Q: What surface does this minibinder cover on its target, a putative bacterial phosphotransferase enzyme IIB component?

Target: MFYFSSLGETMIQLLRVDHRLLHGQVAVSWVQGLHSDCVFCVGDKIANDPVWKTTLKLGKPAGCKLVIKDMAHAIEAINSGVTDKYRMLISVQTIAEAKQLVEGCPQIKSINLGNTKASPTTKEVARQVFLEPEEFDMLRELVDKGVEVEVRPLADDPKIDARTFL

Starting binder: NDDDEGADNNPLDIFIRRLHRENSPEAQRILSELFQIQQGLVDIFDAGDARVDQLIAEGDYEAAEILKTSLHAAIARILESIKRAVA

Predicted structure:
């Protein structure tokens, strides 16, 4: 059976917030579930860290390109169309970085909250998803503008609409 | 980035690219071992980063910087050891 979803879906399959960026079996699950051929890790910190970049490369999923860029170059690449040939899984470490991509790239209309960092001031809103007060405000702003925000730790998990806790 | 444009000068990157191209049962086993190492390095970084954040919150900025530098150096040494093993 031929699915248009495999050919007619947007080139960006997912924008995921994961403070570990590309980690273990979680990355494999998403790449396989989305049929991704490119993992695009975006962040100013990681783009300027050769040690961390090499570490990410060790975990590159089979059959997939791994691209690492700072925020400005990532936005430029997406908006220029040079990435349109890929079925991309985009990964960022923080909600603030996801917000920057959504605001800079009109074609990005959904954010997956996968794995965020806990602190003494965070509230746990789902398994492995912890939000600072400021991050609630960021996500409410995005939802008010029509951006989908969802929680789904793994590709097979049911989607939880973030509006349930915003 | 070199990975998506195809130009790699690093022996480890060349080795990994060759394993993916070969895709034999032995190549898959070696990639699985590298995958497990990567998970361990990410866990080390994550735990260390949490401790660095704690030291900053306690006002121990010098200790935080020393720990951050030490973690980065420790990961770099492990990566160099892997590079030598595959060279």
């Amino acid at each position: 059976m031929f699915y248009f979803s495999s050919l007619g879906e947007t080139m960006i399959q997912l924008l995921r917030v994961d403070h570990r960026l590309l980690h273990g079996q979680v990355a494999v699950s998403w790449v396989q579930g989305l049929h991704s051929d490119c993992v695009f890790c975006v962040g100013d910190k990681i783009a300027n860290d050769p040690v961390w970049k090499t570490t990410l490369k060790l975990g590159k999923p089979a059959g997939c390109k791994l691209v690492i860029k700072d925020m400005a170059h990532a936005i430029e690449a997406i908006n220029s169309g040079v990435t349109d040939k890929y079925r991309m899984l985009i990964s960022v470490q923080t909600i603030a970085e996801a917000k920057q991509l959504v605001e800079g790239c009109p074609q990005i209309k959904s954010i997956n909250l996968g794995n965020t960092k806990a602190s003494p001031t965070t509230k746990e809103v789902a398994r492995q998803v912890f939000l600072e007060p400021e991050e609630f405000d960021m996500l409410r702003e995005l939802v008010d503008k029509g951006v989908e925000v969802e929680v789904r730790p793994l590709a097979d998990d049911p989607k939880i609409d973030a509006r349930t806790f915003l | 980035n070199d990975d998506d444009e195809g130009a790699d000068n690093n022996p480890l990157d060349i080795f990994i690219r060759r394993l993916h191209r070969e895709n034999s049962p032995e190549a898959q086993r070696i990639l699985s071992e590298l995958f497990q190492i990567q998970q361990g390095l990410v866990d080390i970084f994550d735990a260390g980063d949490a401790r660095v954040d704690q030291l900053i919150a306690e006002g121990d900025y010098e200790a935080a910087e020393i720990l951050k530098t030490s973690l980065h150096a420790a990961i770099a040494r492990i990566l160099e050891s892997i590079k030598r093993a595959v060279a």

A: Its three helices cover a hydrophobic patch around target V51, W52 and L58, bordered by H19, R20, H23 and several lysines. All structures here are modeled, and every effect on binding is an estimate that no experiment has tested.

Q: Each step mutates the parent sequence, the best binder so far. What do G6F and D53A do?

A: Predicted affinity is higher, and both are kept. In the binder's N-terminal loop, F6 rests against target V67, where glycine had no lasting contact. D53A, in helix 2, gives up a salt bridge to target K117. The new hydrophobic contact may outweigh that loss, but neither mutation is isolated.

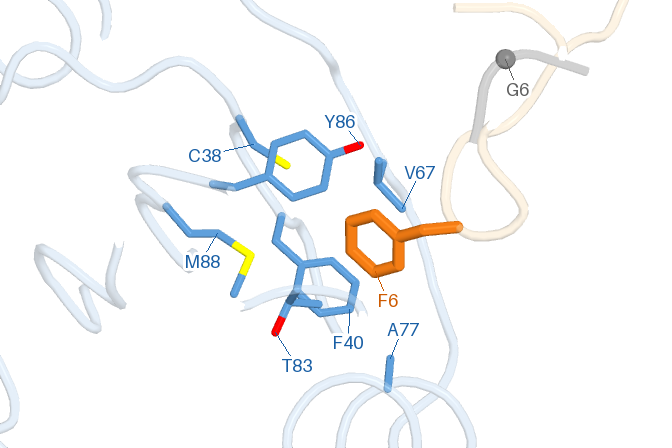
G6F near target F40, V67 and Y86, with the old side chain gray, the new one orange and target residues blue. Throughout, dashed lines are the polar contacts of just the one model drawn; some don't hold up in repeat predictions, and the text doesn't count them.

Q: What about Q39N and L41E in helix 2?

A: Computed binding goes down sharply, and the variant cannot be placed reliably on the target. In the parent sequence, Q39 meets target H23 and G24, and L41 lies against target T55. Burying a charge in leucine's place could be costly, but the new contacts are unknown.

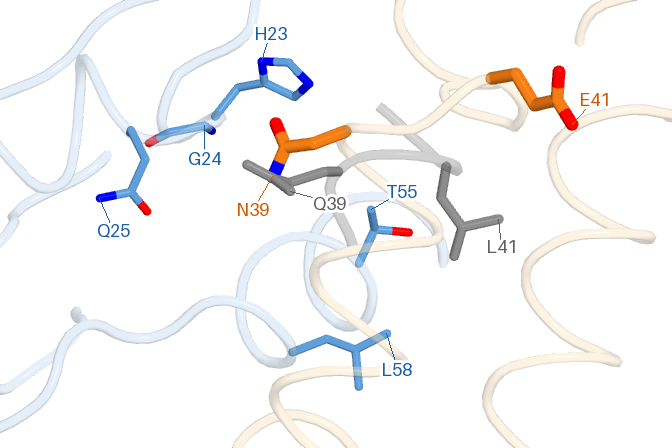
Q39N and L41E laid onto the earlier pose, near target H23, G24 and T55.

Q: And D3E with I82L?

A: Computed binding goes up, so both join the parent sequence. In helix 3, L82 settles against target L58, which isoleucine only grazed. In the loop, E3 brushes target K65 to V67, where D3 had no stable contact, and binder D2 gains bonds to target K65 and K85. Either mutation could be responsible.

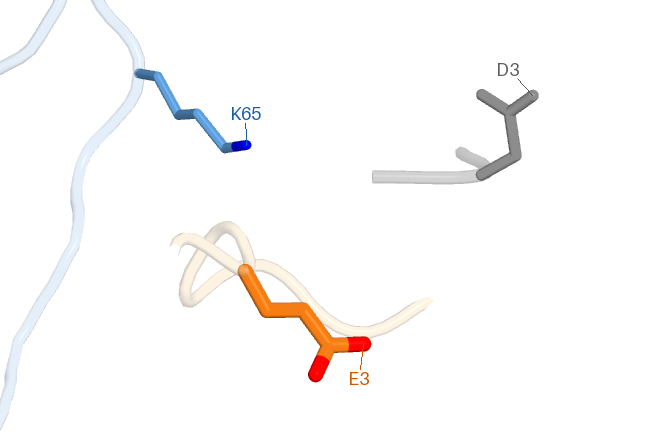
D3E beside target K65.

Q: What happens with E5N in the loop and D13A in helix 1?

A: Predicted affinity is much lower. Binder E5 forms a salt bridge with target K53 and hydrogen bonds with K57, L66 and I68, whereas N5 only skims I68. D13A removes a salt bridge to target K57. Losing two acids beside these lysines probably loosens the fit.

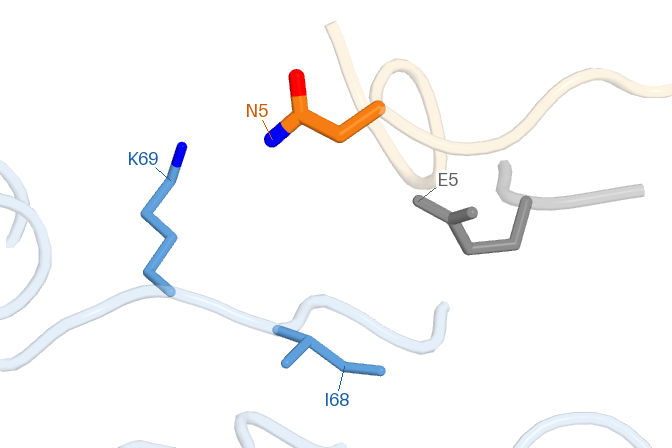
E5N near target I68 and K69.

Q: How do E5W and F6Q fare?

A: Computed binding goes down. W5 trades the glutamate's bonds for a patch including target F40, V67 and Y86. Q6 makes only glancing contacts, where F6 in the parent sequence lies against target K57, K60 and L66. The tryptophan's packing apparently fails to repay these losses.

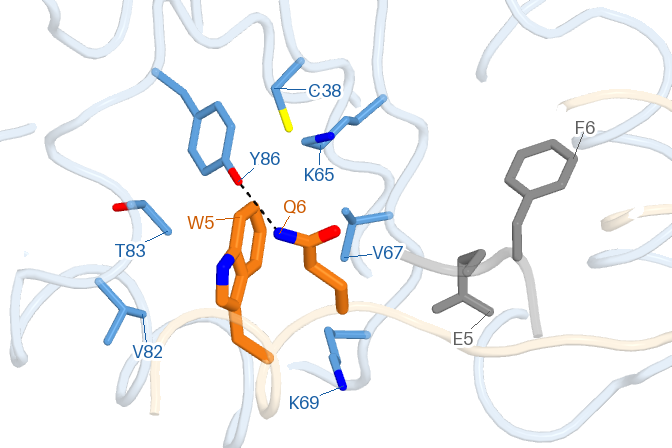
E5W and F6Q near target V67, K69 and Y86.

Q: Suppose the mutations are N1W and F45W?

A: Predicted affinity is about the same, so neither is kept. At the binder's tip, W1 nestles among target F40, V67 and Y86, where asparagine made only faint contacts. In helix 2, W45 retains target V51 and W52 but loses T55. The contacts leave unclear why the extra packing earns nothing.

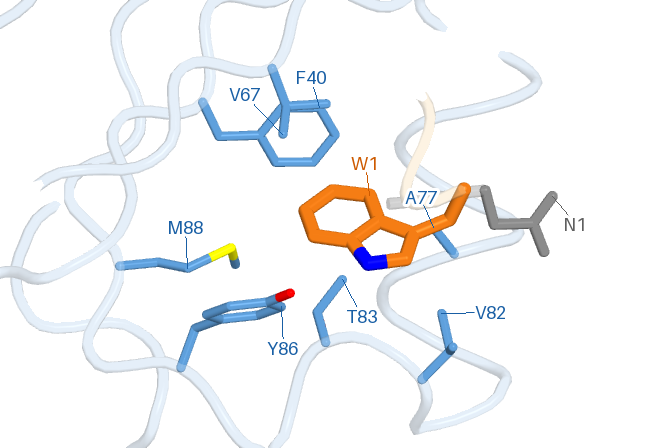
N1W among target F40, V67, V82 and Y86.

Q: What does D43N do alone?

A: Computed binding holds roughly steady. In helix 2, D43 forms a salt bridge with target R20 and a hydrogen bond with H23, while N43 scarcely reaches either. Those bonds seem dispensable when a small polar residue remains.

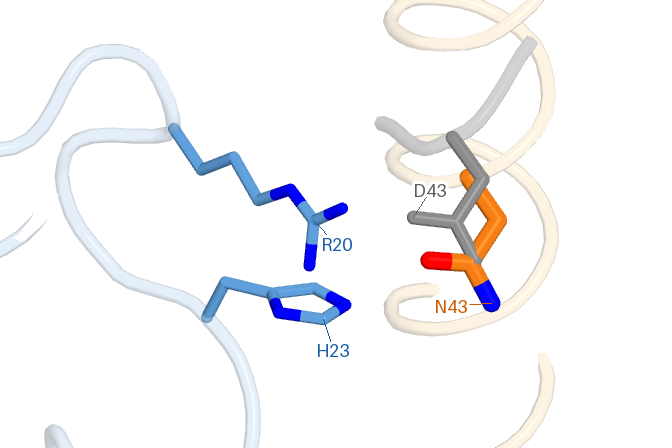
D43N beside target R20 and H23.

Q: And H20D with D46Q?

A: Predicted affinity is lower. In helix 1, D20 replaces histidine's packing against target K60 with a salt bridge. In helix 2, Q46 loses the hydrogen bond to target H19 and leans on R20. The binder shifts and its D2 loses both salt bridges, which may outweigh the new one.

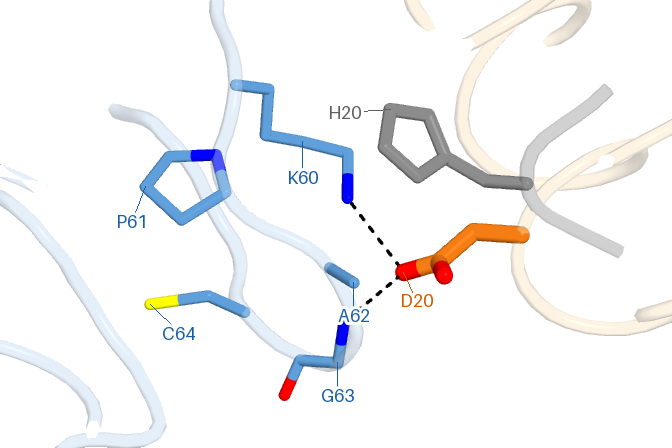
H20D near target K60, A62 and G63.

Q: How does F6I compare?

A: It sends computed binding down. Isoleucine keeps target K57 and reaches I68, but loses K60 and L66, and binder E5 loses its salt bridge to target K53. The flat ring probably seats the loop better than a branched side chain does.

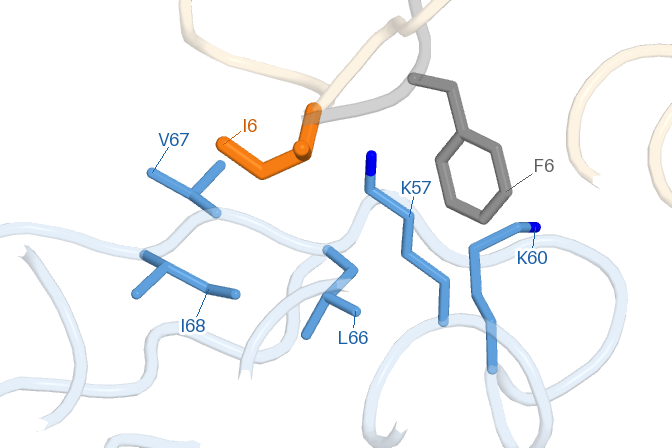
F6I near target K57, K60, L66 and I68.

Q: What follows from Q39I and V42R in helix 2?

A: A much lower predicted affinity. I39 still touches target H23 and G24, but without glutamine's hydrogen bonds. R42 contacts target R20 and W52, as valine did, yet puts a positive charge beside that arginine. Repulsion and lost hydrogen bonds may both contribute.

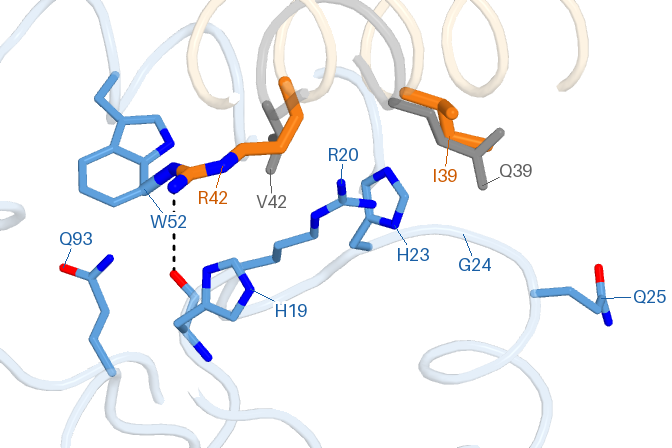
V42R and Q39I near target R20, H23, G24 and W52.

Q: What about F6M with L34R?

A: Computed binding goes far down. M6 retains only a light touch on target L66 from the ring's contacts. In helix 2, R34 hydrogen-bonds to the backbone of target L58 and K60, where leucine just brushed L58. Binder D2 also loses its salt bridges, suggesting a loosened loop that the new bonds cannot offset.

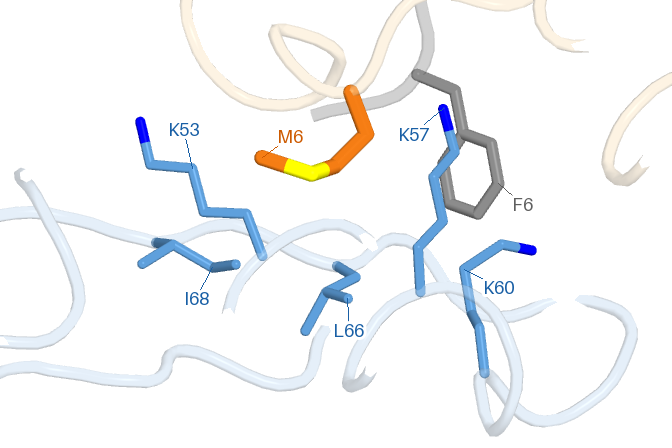
F6M near target K57, K60 and L66.

Q: And F45V with D46S?

A: Predicted affinity hardly changes, and the parent sequence stays. V45 holds target W52 while releasing V51 and T55, and S46 loses aspartate's hydrogen bond to target H19. Both positions appear tolerant, though new contacts with target K117 and P120 may compensate.

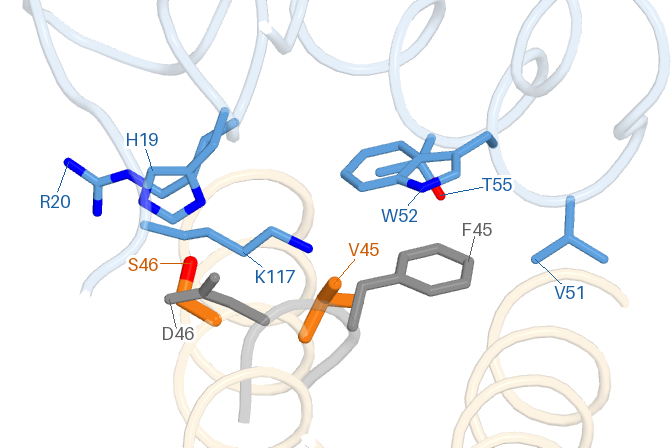
D46S and F45V near target H19, R20 and W52.

Q: What is the effect of D43Y?

A: Predicted affinity is far lower. Tyrosine loses aspartate's bonds to target R20 and H23 and finds no stable partner, while some binder loop contacts also disappear. Since asparagine sheds the same bonds harmlessly, the bulky ring is the likelier problem.

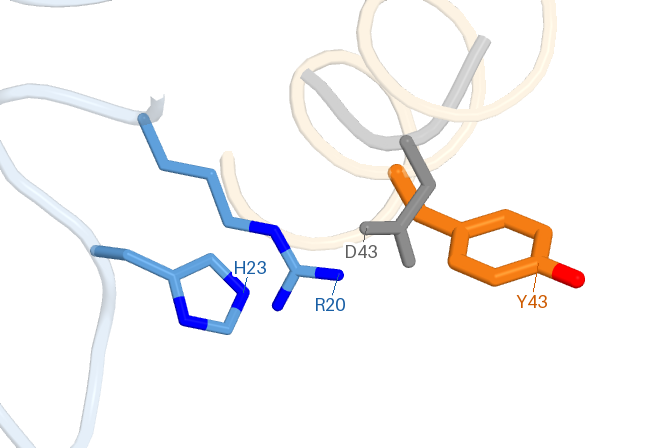
D43Y beside target R20 and H23.

Q: How about E5M and D43I together?

A: Computed binding goes down steeply. M5 exchanges glutamate's network for a backbone hydrogen bond to target K69, and I43 merely grazes aspartate's partners, target R20 and H23. Hydrophobic side chains may suit neither polar site, though their effects cannot be separated.

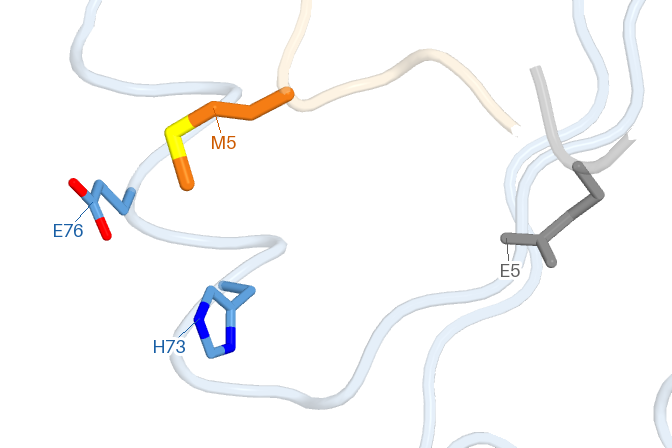
E5M with target H73 and E76.

Q: What do D2N and D4T do in the loop?

A: They leave predicted affinity lower. N2 contacts target K69 instead of forming salt bridges with K65 and K85, and T4 loses aspartate's contact with K65. Binder E5 also loses backbone hydrogen bonds. The acids plausibly hold the loop against this lysine-rich surface.

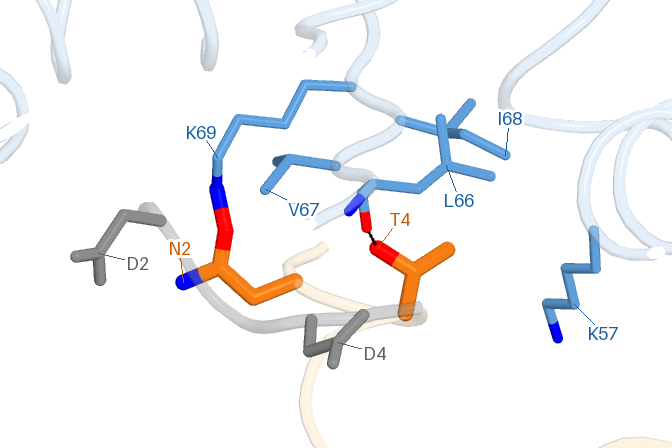
D2N and D4T near target K57, L66 and K69.

Q: And V42F?

A: Computed binding goes up, and the mutation is kept. F42 preserves valine's contacts with target R20, H23 and W52, adds T55, and makes a backbone hydrogen bond to R20. Binder Q38 gains a hydrogen bond to the backbone of target T55. The larger, uncharged ring probably fills this site more fully.

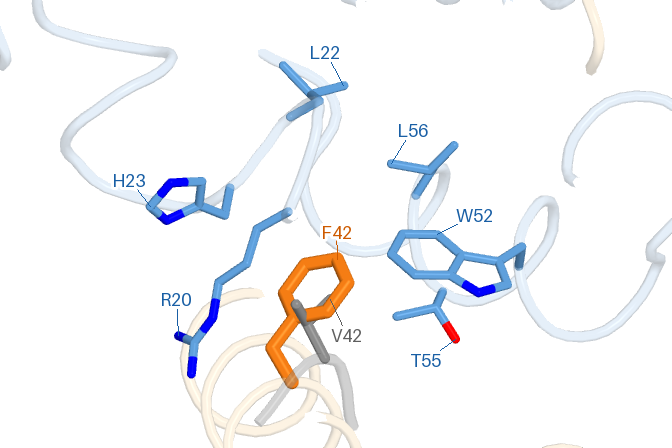
V42F among target R20, H23, W52 and T55.

Q: Which design ranks best overall?

A: The one carrying D3E, G6F, V42F, D53A and I82L, whose predicted affinity is much higher than the starting binder's, with a confidently modeled interface.

Final binder: NDEDEFADNNPLDIFIRRLHRENSPEAQRILSELFQIQQGLFDIFDAGDARVAQLIAEGDYEAAEILKTSLHAAIARILESLKRAVA

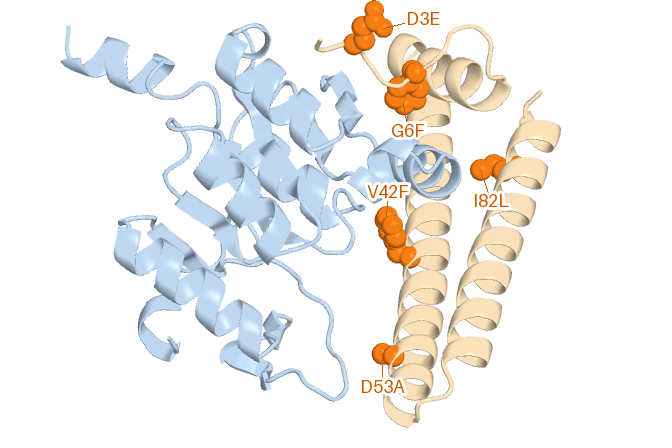
The final complex, with the target pale blue, the binder pale orange and side chains that differ from the start as orange spheres.

Q: What does this target want from a binder?

A: The predictions favor a hydrophobic helical face: phenylalanine at binder position 42 against target W52, supported by binder F35, L41, I75, L79 and L82, with glutamines at 38 and 39 for hydrogen bonding. They also favor an acidic loop, with binder D2 and E5 paired to target lysines and F6 packed alongside, plus D13 in helix 1. Binder position 43 does best small and polar, while 1, 45 and 46 appear more forgiving.

They disfavor a bulky ring at 43 and losing the ring at 6. Judging only from paired mutations, they also argue against removing the loop's acids or putting charges at binder positions 34, 41 and 42, particularly a positive one beside target R20.